Student: The target is a DUF5615 family PIN-like protein from a Hyphomicrobiales bacterium. Its sequence is: MLPKLLLDECISPWLVSHLWSIGVDATCLRDRGMLRRPDHEVWSLAQQEKRALATINKGDVEALAEVDPCHCGLILIPSGGTRNEQLNYITAAINFVKSTNSPGAWFSGRYLRVGIDGQTTMNRVELPILQSEEDGCAG

The starting design, an 88-residue minibinder, is: QEEEEEEEEERIKKREQRIGKLIFNILQELDEDEDNEEVDELAAEMSKARTKYEENKGNLRDLALSFLRILKRNGIEGKYVEELEKLV

Co-folded model of the target and the binder:
């Protein structure tokens, strides 16, 4: 089972049909009438619907994830990307979680940062904060 | 009985993915310039139609008809549209 995604307004809705084609349950903020909402409202919606939030790499959303060890996941992609670049970033994140033992649950309390270095398309997926056996997200 | 229900759910999921592939291919053919807002608006409209289909637990034929209505209103044709028509 693959994770459920919510695409923030900065990510093109064009990606949704590709995600459907590879079995990812994805929706976007544009189809919910939630444009120009504060980050905490978007974050709360993602948690309410148990979707990993995909958005650009910005600190406000990352800070929200860092204070909640039970969040439903976050994918941070570089800003300024074209639709095809955004597709490549999101696909890289999906391919990473598909390689794990529990793709649908991997995002529980974890997030990924998809990086880019100059001309290099990086499969750099930053690992979640290493919280060994003290991870309290099981409840 | 339970095994038969799981096989039917997998069949439905595969057909949903097939429709998704058709829509993605259509949108790729329309994307002559990256970040074309008309393509994004079309994609958002289709996303909204699928969200309603999932919320209402509708059948796949109704979803395909909704997509076809959107595409025809926008004058969009082609081999992928013809394939989508075969699903209704």
């Amino acid at each position: 089972m693959l994770p459920k995604l919510l695409l923030d307004e900065c990510i093109s809705p064009w990606l949704v049909s590709h995600l459907w084609s590879i079995g990812v349950d994805a929706t976007c903020l544009r189809d919910r009438g939630m444009l120009r909402r504060p980050d905490h409202e978007v974050w709360s919606l993602a948690q309410q619907e148990k979707r990993a939030l995909a958005t650009i790499n910005k600190g406000d959303v990352e800070a929200l994830a860092e204070v909640d060890p039970c969040h439903c996941g976050l994918i941070l992609i570089p800003s300024g990307g074209t639709r095809n670049e955004q597709l490549n970033y999101i696909t890289a994140a999906i391919n990473f979680v598909k390689s794990t033992n529990s793709p649908g649950a991997w995002f529980s309390g974890r997030y990924l940062r998809v990086g880019i270095d100059g001309q290099t398309t990086m499969n750099r997926v930053e690992l979640p904060i290493l919280q060994s056996e003290e991870d309290g997200c099981a409840g | 009985q339970e095994e038969e229900e799981e096989e039917e759910e997998e069949r439905i999921k595969k057909r949903e993915q097939r429709i998704g592939k058709l829509i993605f291919n259509i949108l790729q053919e329309l994307d002559e310039d990256e970040d074309n807002e008309e393509v994004d608006e079309l994609a958002a409209e289709m996303s909204k139609a699928r969200t309603k289909y999932e919320e209402n637990k509708g059948n796949l034929r109704d979803l395909a008809l909704s997509f076809l209505r959107i595409l025809k209103r926008n004058g969009i044709e082609g081999k992928y549209v013809e394939e989508l028509e075969k699903l209704v």

Where does it sit?

Tutor: Along the target helix bearing P13, W14, S17, W20 and S21, reaching out to the target's D25, D31 and R83. All structures and effects on binding here are computed, so they are plausible estimates rather than measurements.

Student: The first trial is R50L. The binder's R50, in helix 2, rests against the target's W20. How does the swap alter predicted recognition?

Tutor: Recognition improves, and this becomes the incumbent, our best design so far. Leucine touches the target's S17 as well as W20, while binder T51 gains a hydrogen bond to target T27. A compact hydrophobic side chain probably suits the tryptophan's surroundings better than a long, charged one.

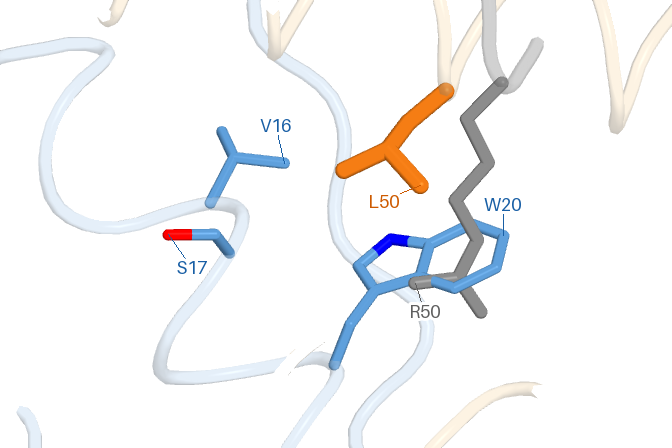
R50L beside target V16, S17 and W20, with the old side chain gray, the new one orange and target residues blue. Each close-up shows one of several predicted models, with close polar atoms joined by dashes; the discussion ignores those that don't recur across predictions.

Student: Binder G20, in helix 1, only grazes the target's S17, W20 and S21. With G20N, is predicted binding weaker or stronger?

Tutor: Much weaker. No reliable bound arrangement emerges, so there are no new contacts to read. Glycine may allow a close approach that this design struggles to keep with a side chain there.

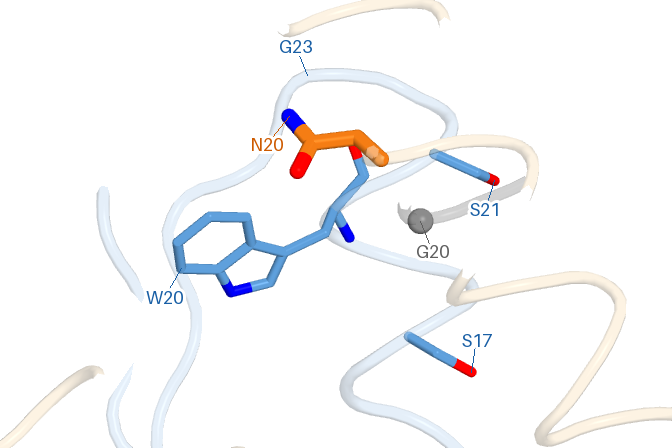
G20N laid onto the incumbent's pose, with target S17, W20, S21 and G23.

Student: Now G20N/N36E, where the binder's loop residue N36 lies just within reach of target R83. Does the pair compromise predicted binding?

Tutor: Yes, severely, and the binder's placement is again uncertain. Glutamate could in principle pair with the arginine, but it brings no rescue. Since G20N alone does similar damage, we learn little about N36E.

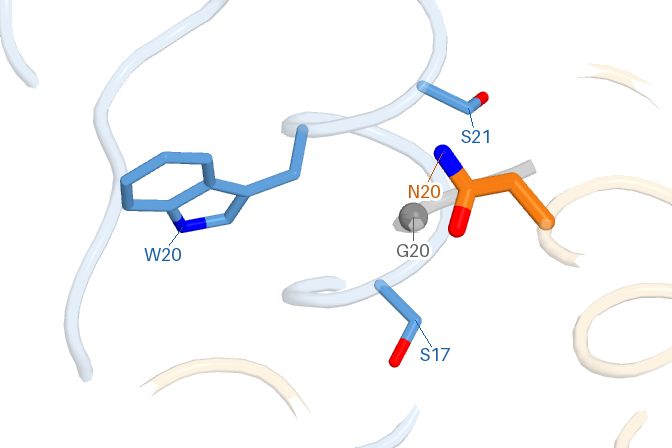
G20N with target S17, W20 and S21.

Student: In the binder, loop residue E34 hydrogen-bonds to target N84, and A44 in helix 2 sits against target P13. Is modelled binding increased, decreased or unchanged by E34L/A44E?

Tutor: Greatly decreased. Leucine cannot make that hydrogen bond and finds no lasting partner, while the new glutamate lies near the target's D31, acid beside acid. Binder E54 also loses its salt bridges to target R32 and R51. Either swap could be responsible.

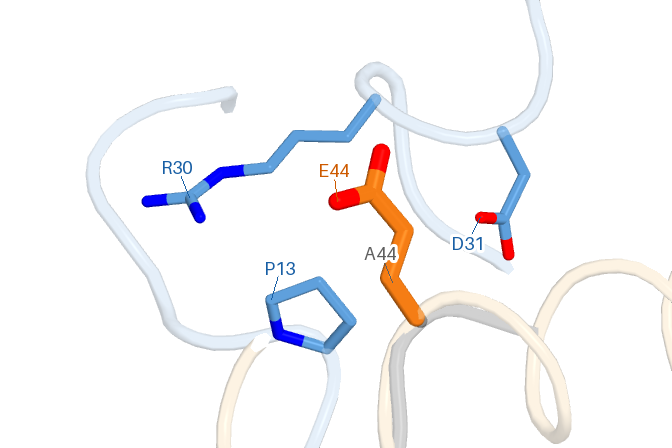
A44E with target P13, R30 and D31.

Student: Binder F24, in helix 1, nestles among target W14, S17, H18 and L87, and the binder's own D31, in the loop, forms a salt bridge with target R83. What does F24L/D31S do to predicted recognition?

Tutor: Recognition worsens sharply, leaving no dependable model of the complex. Losing a broad aromatic ring or a charge pair could each matter, and this trial cannot separate them.

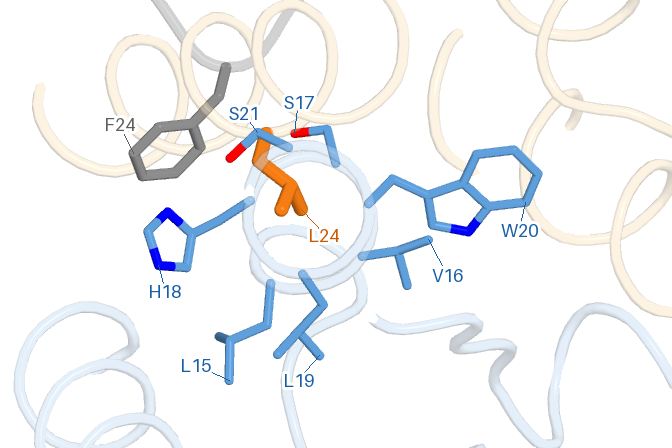
F24L laid onto the incumbent's pose, with the target stretch from L15 to S21, including S17 and H18.

Student: Binder L50 touches target S17 and W20. E54, a turn further along, touches W20 and pairs with target R32 and R51, but sits near the acidic target D25. Is L50Y/E54R expected to bind more weakly or more strongly?

Tutor: More strongly, and both swaps enter the incumbent. Tyrosine lies against the target's W20, D25 and T27 and hydrogen-bonds to D25, while arginine forms a salt bridge with that same aspartate. Giving D25 partners in place of a like charge plausibly outweighs the lost bridges, though the credit belongs to the pair.

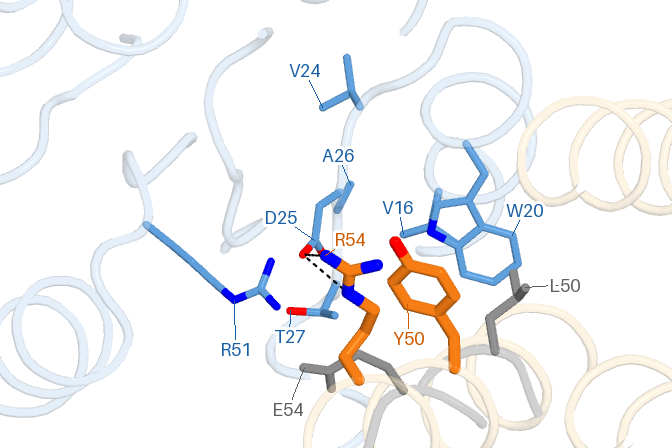
L50Y/E54R with target V16, W20, D25, T27 and R51.

Student: Binder E16, in helix 1, just brushes target W20, and R54 has its salt bridge to target D25. Does E16R/R54W compromise binding in the model?

Tutor: Yes, it does. R16 finds no consistent partner. Tryptophan touches target K4 and hydrogen-bonds to D25, but the charge pair is gone, as is binder L27's contact with target W14. These losses may contribute, but neither swap is tested alone.

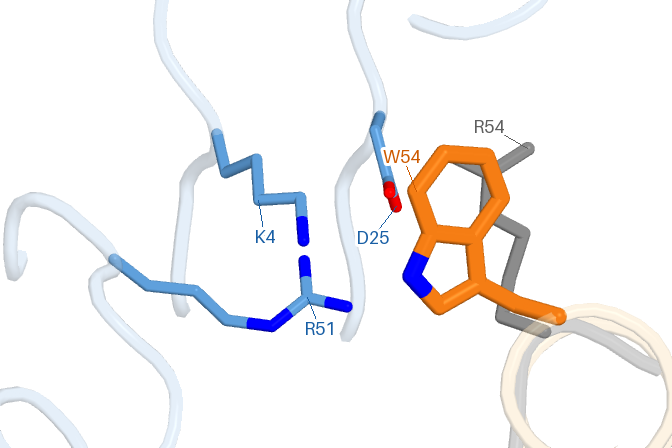
R54W with target K4, D25 and R51.

Student: Binder Q28 hardly reaches target W14, and A44 lies against target P13. How would you classify the predicted effect of Q28Y/A44Y on binding?

Tutor: Decreased. Y28 does meet W14, but Y44 contacts target R30 instead of P13. Binder D40 also leaves P13, and binder E37 loses a salt bridge to R30. The added bulk may disturb the fit of helix 2, so new contacts need not mean a better interface.

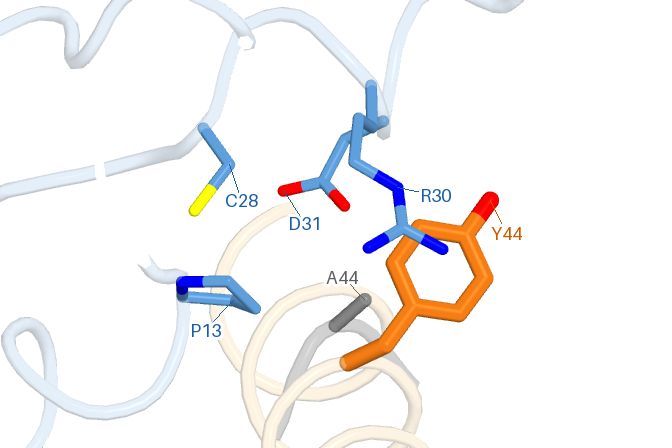
A44Y with target P13, C28, R30 and D31.

Student: Binder Y50 contacts target W20, D25 and T27, hydrogen-bonding to D25, and R54 pairs with D25 too. How does Y50N/R54S change recognition in the prediction?

Tutor: Recognition improves, and this is the new incumbent. Asparagine tucks against target V16 and W20. Serine touches W20 and hydrogen-bonds to both target D25 and target R51. Binder E16 and A43 also gain contact with target W20 and W14, respectively. Perhaps the shorter pair lets the helix settle better, with a neutral hydroxyl serving acidic and basic neighbours alike. Evidently position 50 need not be hydrophobic.

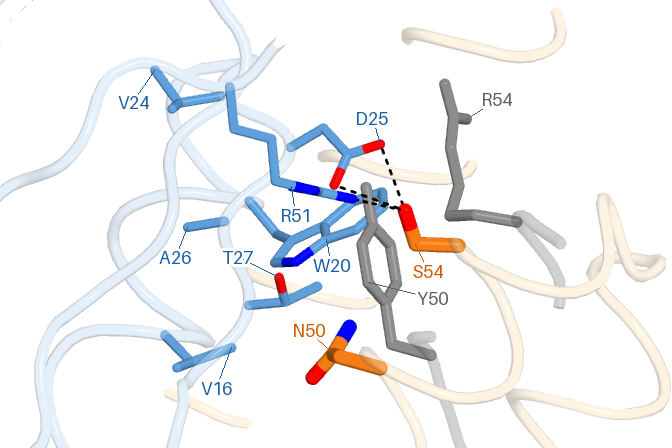
Y50N/R54S with target V16, W20, D25, T27 and R51.

Student: Binder G20 still skims target S17, W20 and S21, and S47 in helix 2 hydrogen-bonds to target D31. Weaker or stronger, as modelled, with G20Q/S47V?

Tutor: Far weaker, with no trustworthy docked arrangement. Valine lacks serine's hydroxyl, and glutamine needs much more room than glycine. Either might account for it.

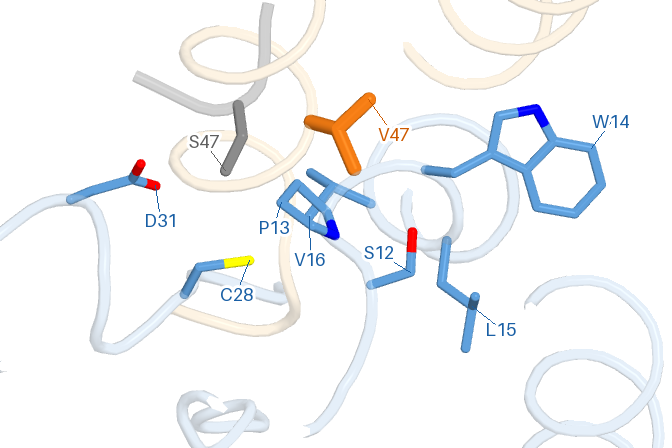
S47V laid onto the incumbent's pose, with target P13, V16, C28 and D31 among its neighbours.

Student: Binder E16 now leans on target W20, and K48 in helix 2 on target D31. Does E16D/K48Y compromise predicted binding?

Tutor: Yes, badly. The shorter aspartate holds no stable contact. Tyrosine still touches D31, but without lysine's complementary charge. Binder T51 also loses its hydrogen bond to that aspartate, and binder S54 leaves W20, suggesting a disturbance that spreads along helix 2.

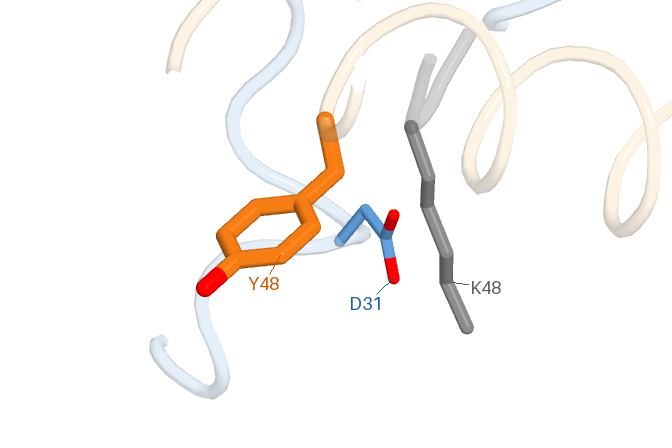
K48Y with target D31.

Student: Binder S47 hydrogen-bonds to target D31, with K48 resting against the same residue. Does S47Y/K48H leave expected binding increased, decreased or unchanged?

Tutor: Heavily decreased, and the binder has no convincing placement. Rings in place of a small hydroxyl and a flexible amine may crowd the aspartate, though that is only an inference.

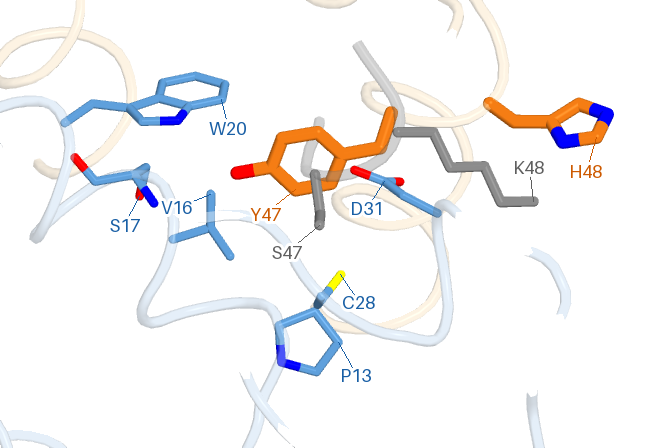
S47Y/K48H with target P13, V16, W20, C28 and D31.

Student: G20N returns, on the present incumbent, where the glycine makes only faint contact with target S17, W20 and S21. How does predicted recognition respond?

Tutor: It is essentially unchanged, so the incumbent stays. Asparagine fits against all those residues and hydrogen-bonds to S17. The same swap is very costly with L50 and E54, but tolerated with N50 and S54. The contacts don't explain why, but room at position 20 seems to depend on the rest of the interface.

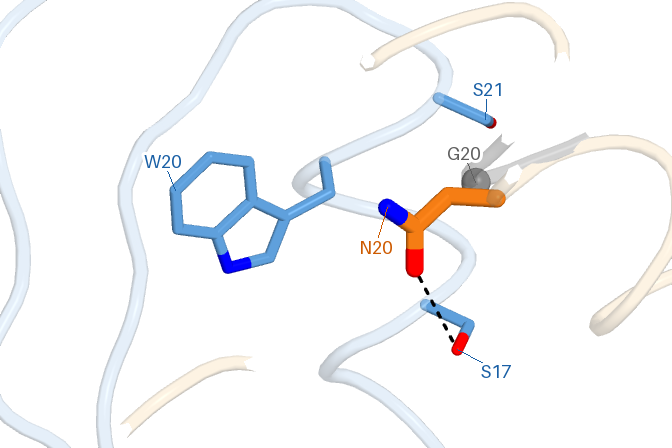
G20N with target S17, W20 and S21.

Student: Binder Q17, in helix 1, touches target S21 and G23. Is predicted binding weaker or stronger with Q17I?

Tutor: Neither, to any clear degree, and we keep Q17. Isoleucine retains G23 but loses S21. Binder K13 gains a hydrogen bond to the G23 backbone, while binder F24 loses contact with target W14. The gains and losses may roughly cancel.

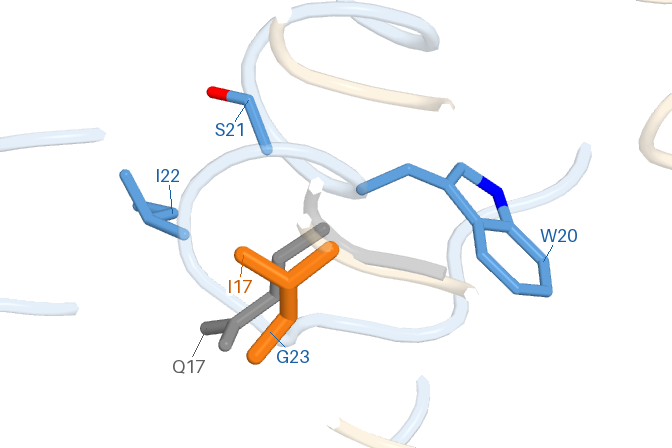
Q17I with target W20, S21, I22 and G23.

Student: Binder F24 contacts target W14, S17 and H18. Binder E55 forms a salt bridge with target R32 but lies near the acidic target E49. Does F24M/E55Y compromise modelled binding?

Tutor: Yes, greatly, and no credible complex emerges. Flexible methionine may be a poor substitute for a flat ring, while tyrosine gives up the salt bridge along with the repulsion. The blame cannot be divided.

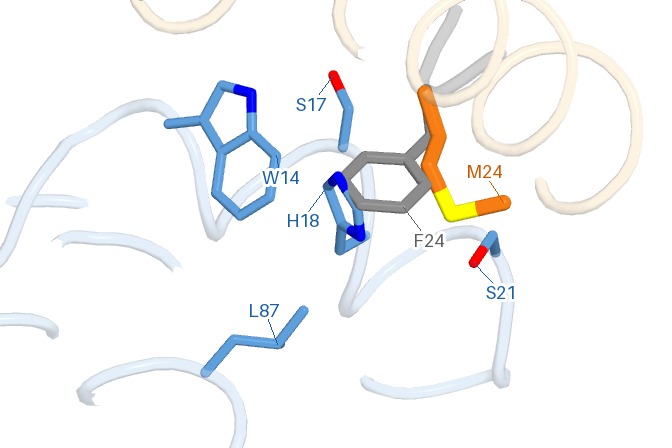
F24M with target W14, S17, H18, S21 and L87.

Student: Binder T51, in helix 2, fits against target T27 and D31 and hydrogen-bonds to D31. How do you classify the predicted effect of T51K on binding?

Tutor: Sharply decreased, and here a lone swap is responsible. Lysine might seem a good partner for an aspartate, but it ends up against the target's R32, positive beside positive. Binder K48 also loses target D31, and binder N50 loses target V16. Threonine's short reach probably lets it serve the acid while avoiding the arginine.

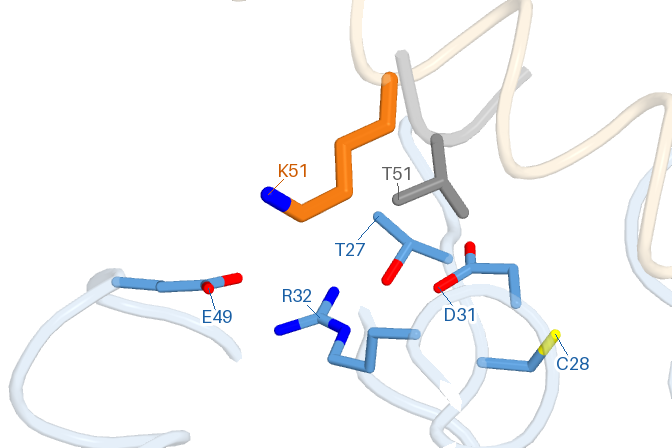
T51K with target T27, C28, D31, R32 and E49.

Student: Binder A43 sits against target W14, and K48 against target D31. How does A43L/K48R affect computed recognition?

Tutor: Recognition worsens greatly, with no well-defined binding position. Arginine preserves the charge, so crowding by leucine is a tempting explanation, but arginine is bulkier too, and neither swap is isolated.

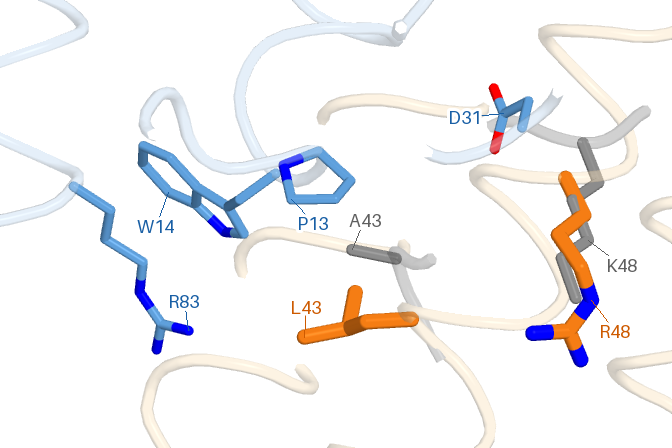
A43L/K48R laid onto the incumbent's pose, with target P13, W14, D31 and R83.

Student: Binder F24 lies among target W14, S17 and H18, and binder Y53 against target W20. Weaker or stronger in the prediction with F24L/Y53E?

Tutor: Much weaker, and the model cannot place the binder reliably. Both swaps remove an aromatic ring from beside a target tryptophan, which probably costs close packing. Every trial replacing F24 fares badly, though each also carries another swap.

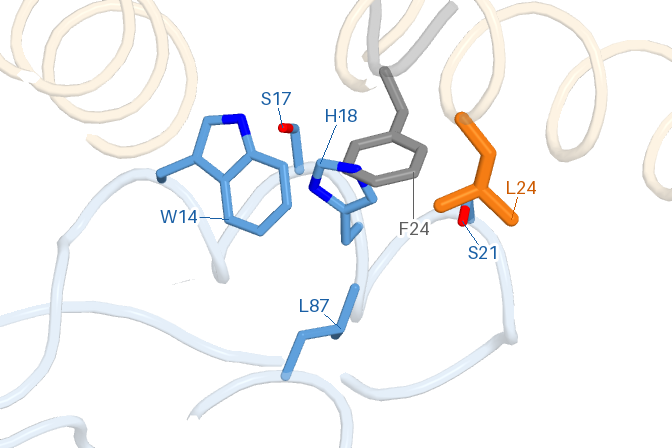
F24L with target W14, S17, H18, S21 and L87.

Student: Which design is best overall?

Tutor: The incumbent from Y50N/R54S, which differs from the start only by R50N/E54S. Its interface is confidently modelled, and its predicted binding is far better than the starting design's. Its sequence is: QEEEEEEEEERIKKREQRIGKLIFNILQELDEDEDNEEVDELAAEMSKANTKYSENKGNLRDLALSFLRILKRNGIEGKYVEELEKLV

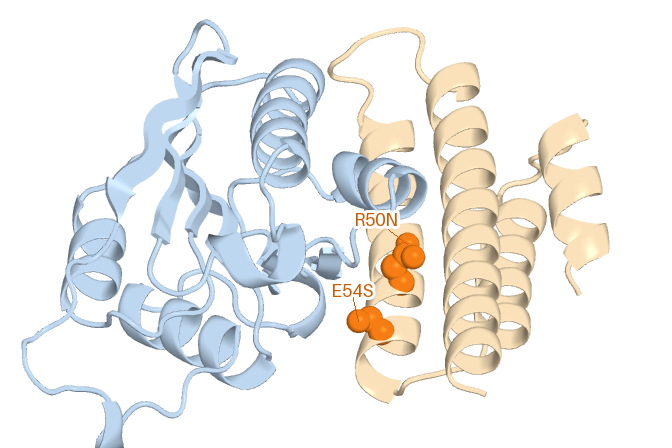
The whole final complex, with the target pale blue, the binder pale orange and side chains that differ from the start as orange spheres.

Student: So what does this target want from a binder?

Tutor: The predictions favor short, neutral polar side chains at binder positions 50 and 54, taken as a pair: asparagine against target V16 and W20, and serine between target D25 and R51. At 51 they favor threonine, which hydrogen-bonds to target D31, over a long cation that meets target R32.

With less certainty, because the evidence comes from paired swaps, they favor keeping aromatic F24 by target W14 and H18, aromatic Y53 and long E16 by target W20, and small A43 and A44 by target W14 and P13. The same holds for the binder's S47 and K48 around target D31, and its acidic D31, E34 and E55 facing target R83, N84 and R32, respectively.

Binder position 17 tolerates isoleucine without gain, and glycine is the safer choice at 20, where asparagine is tolerated in only one of the backgrounds tried. The predictions argue against adding bulk at 43, 44 and 47, removing the aromatic rings at 24 and 53, and placing like charges beside the target's D25, D31 or R32.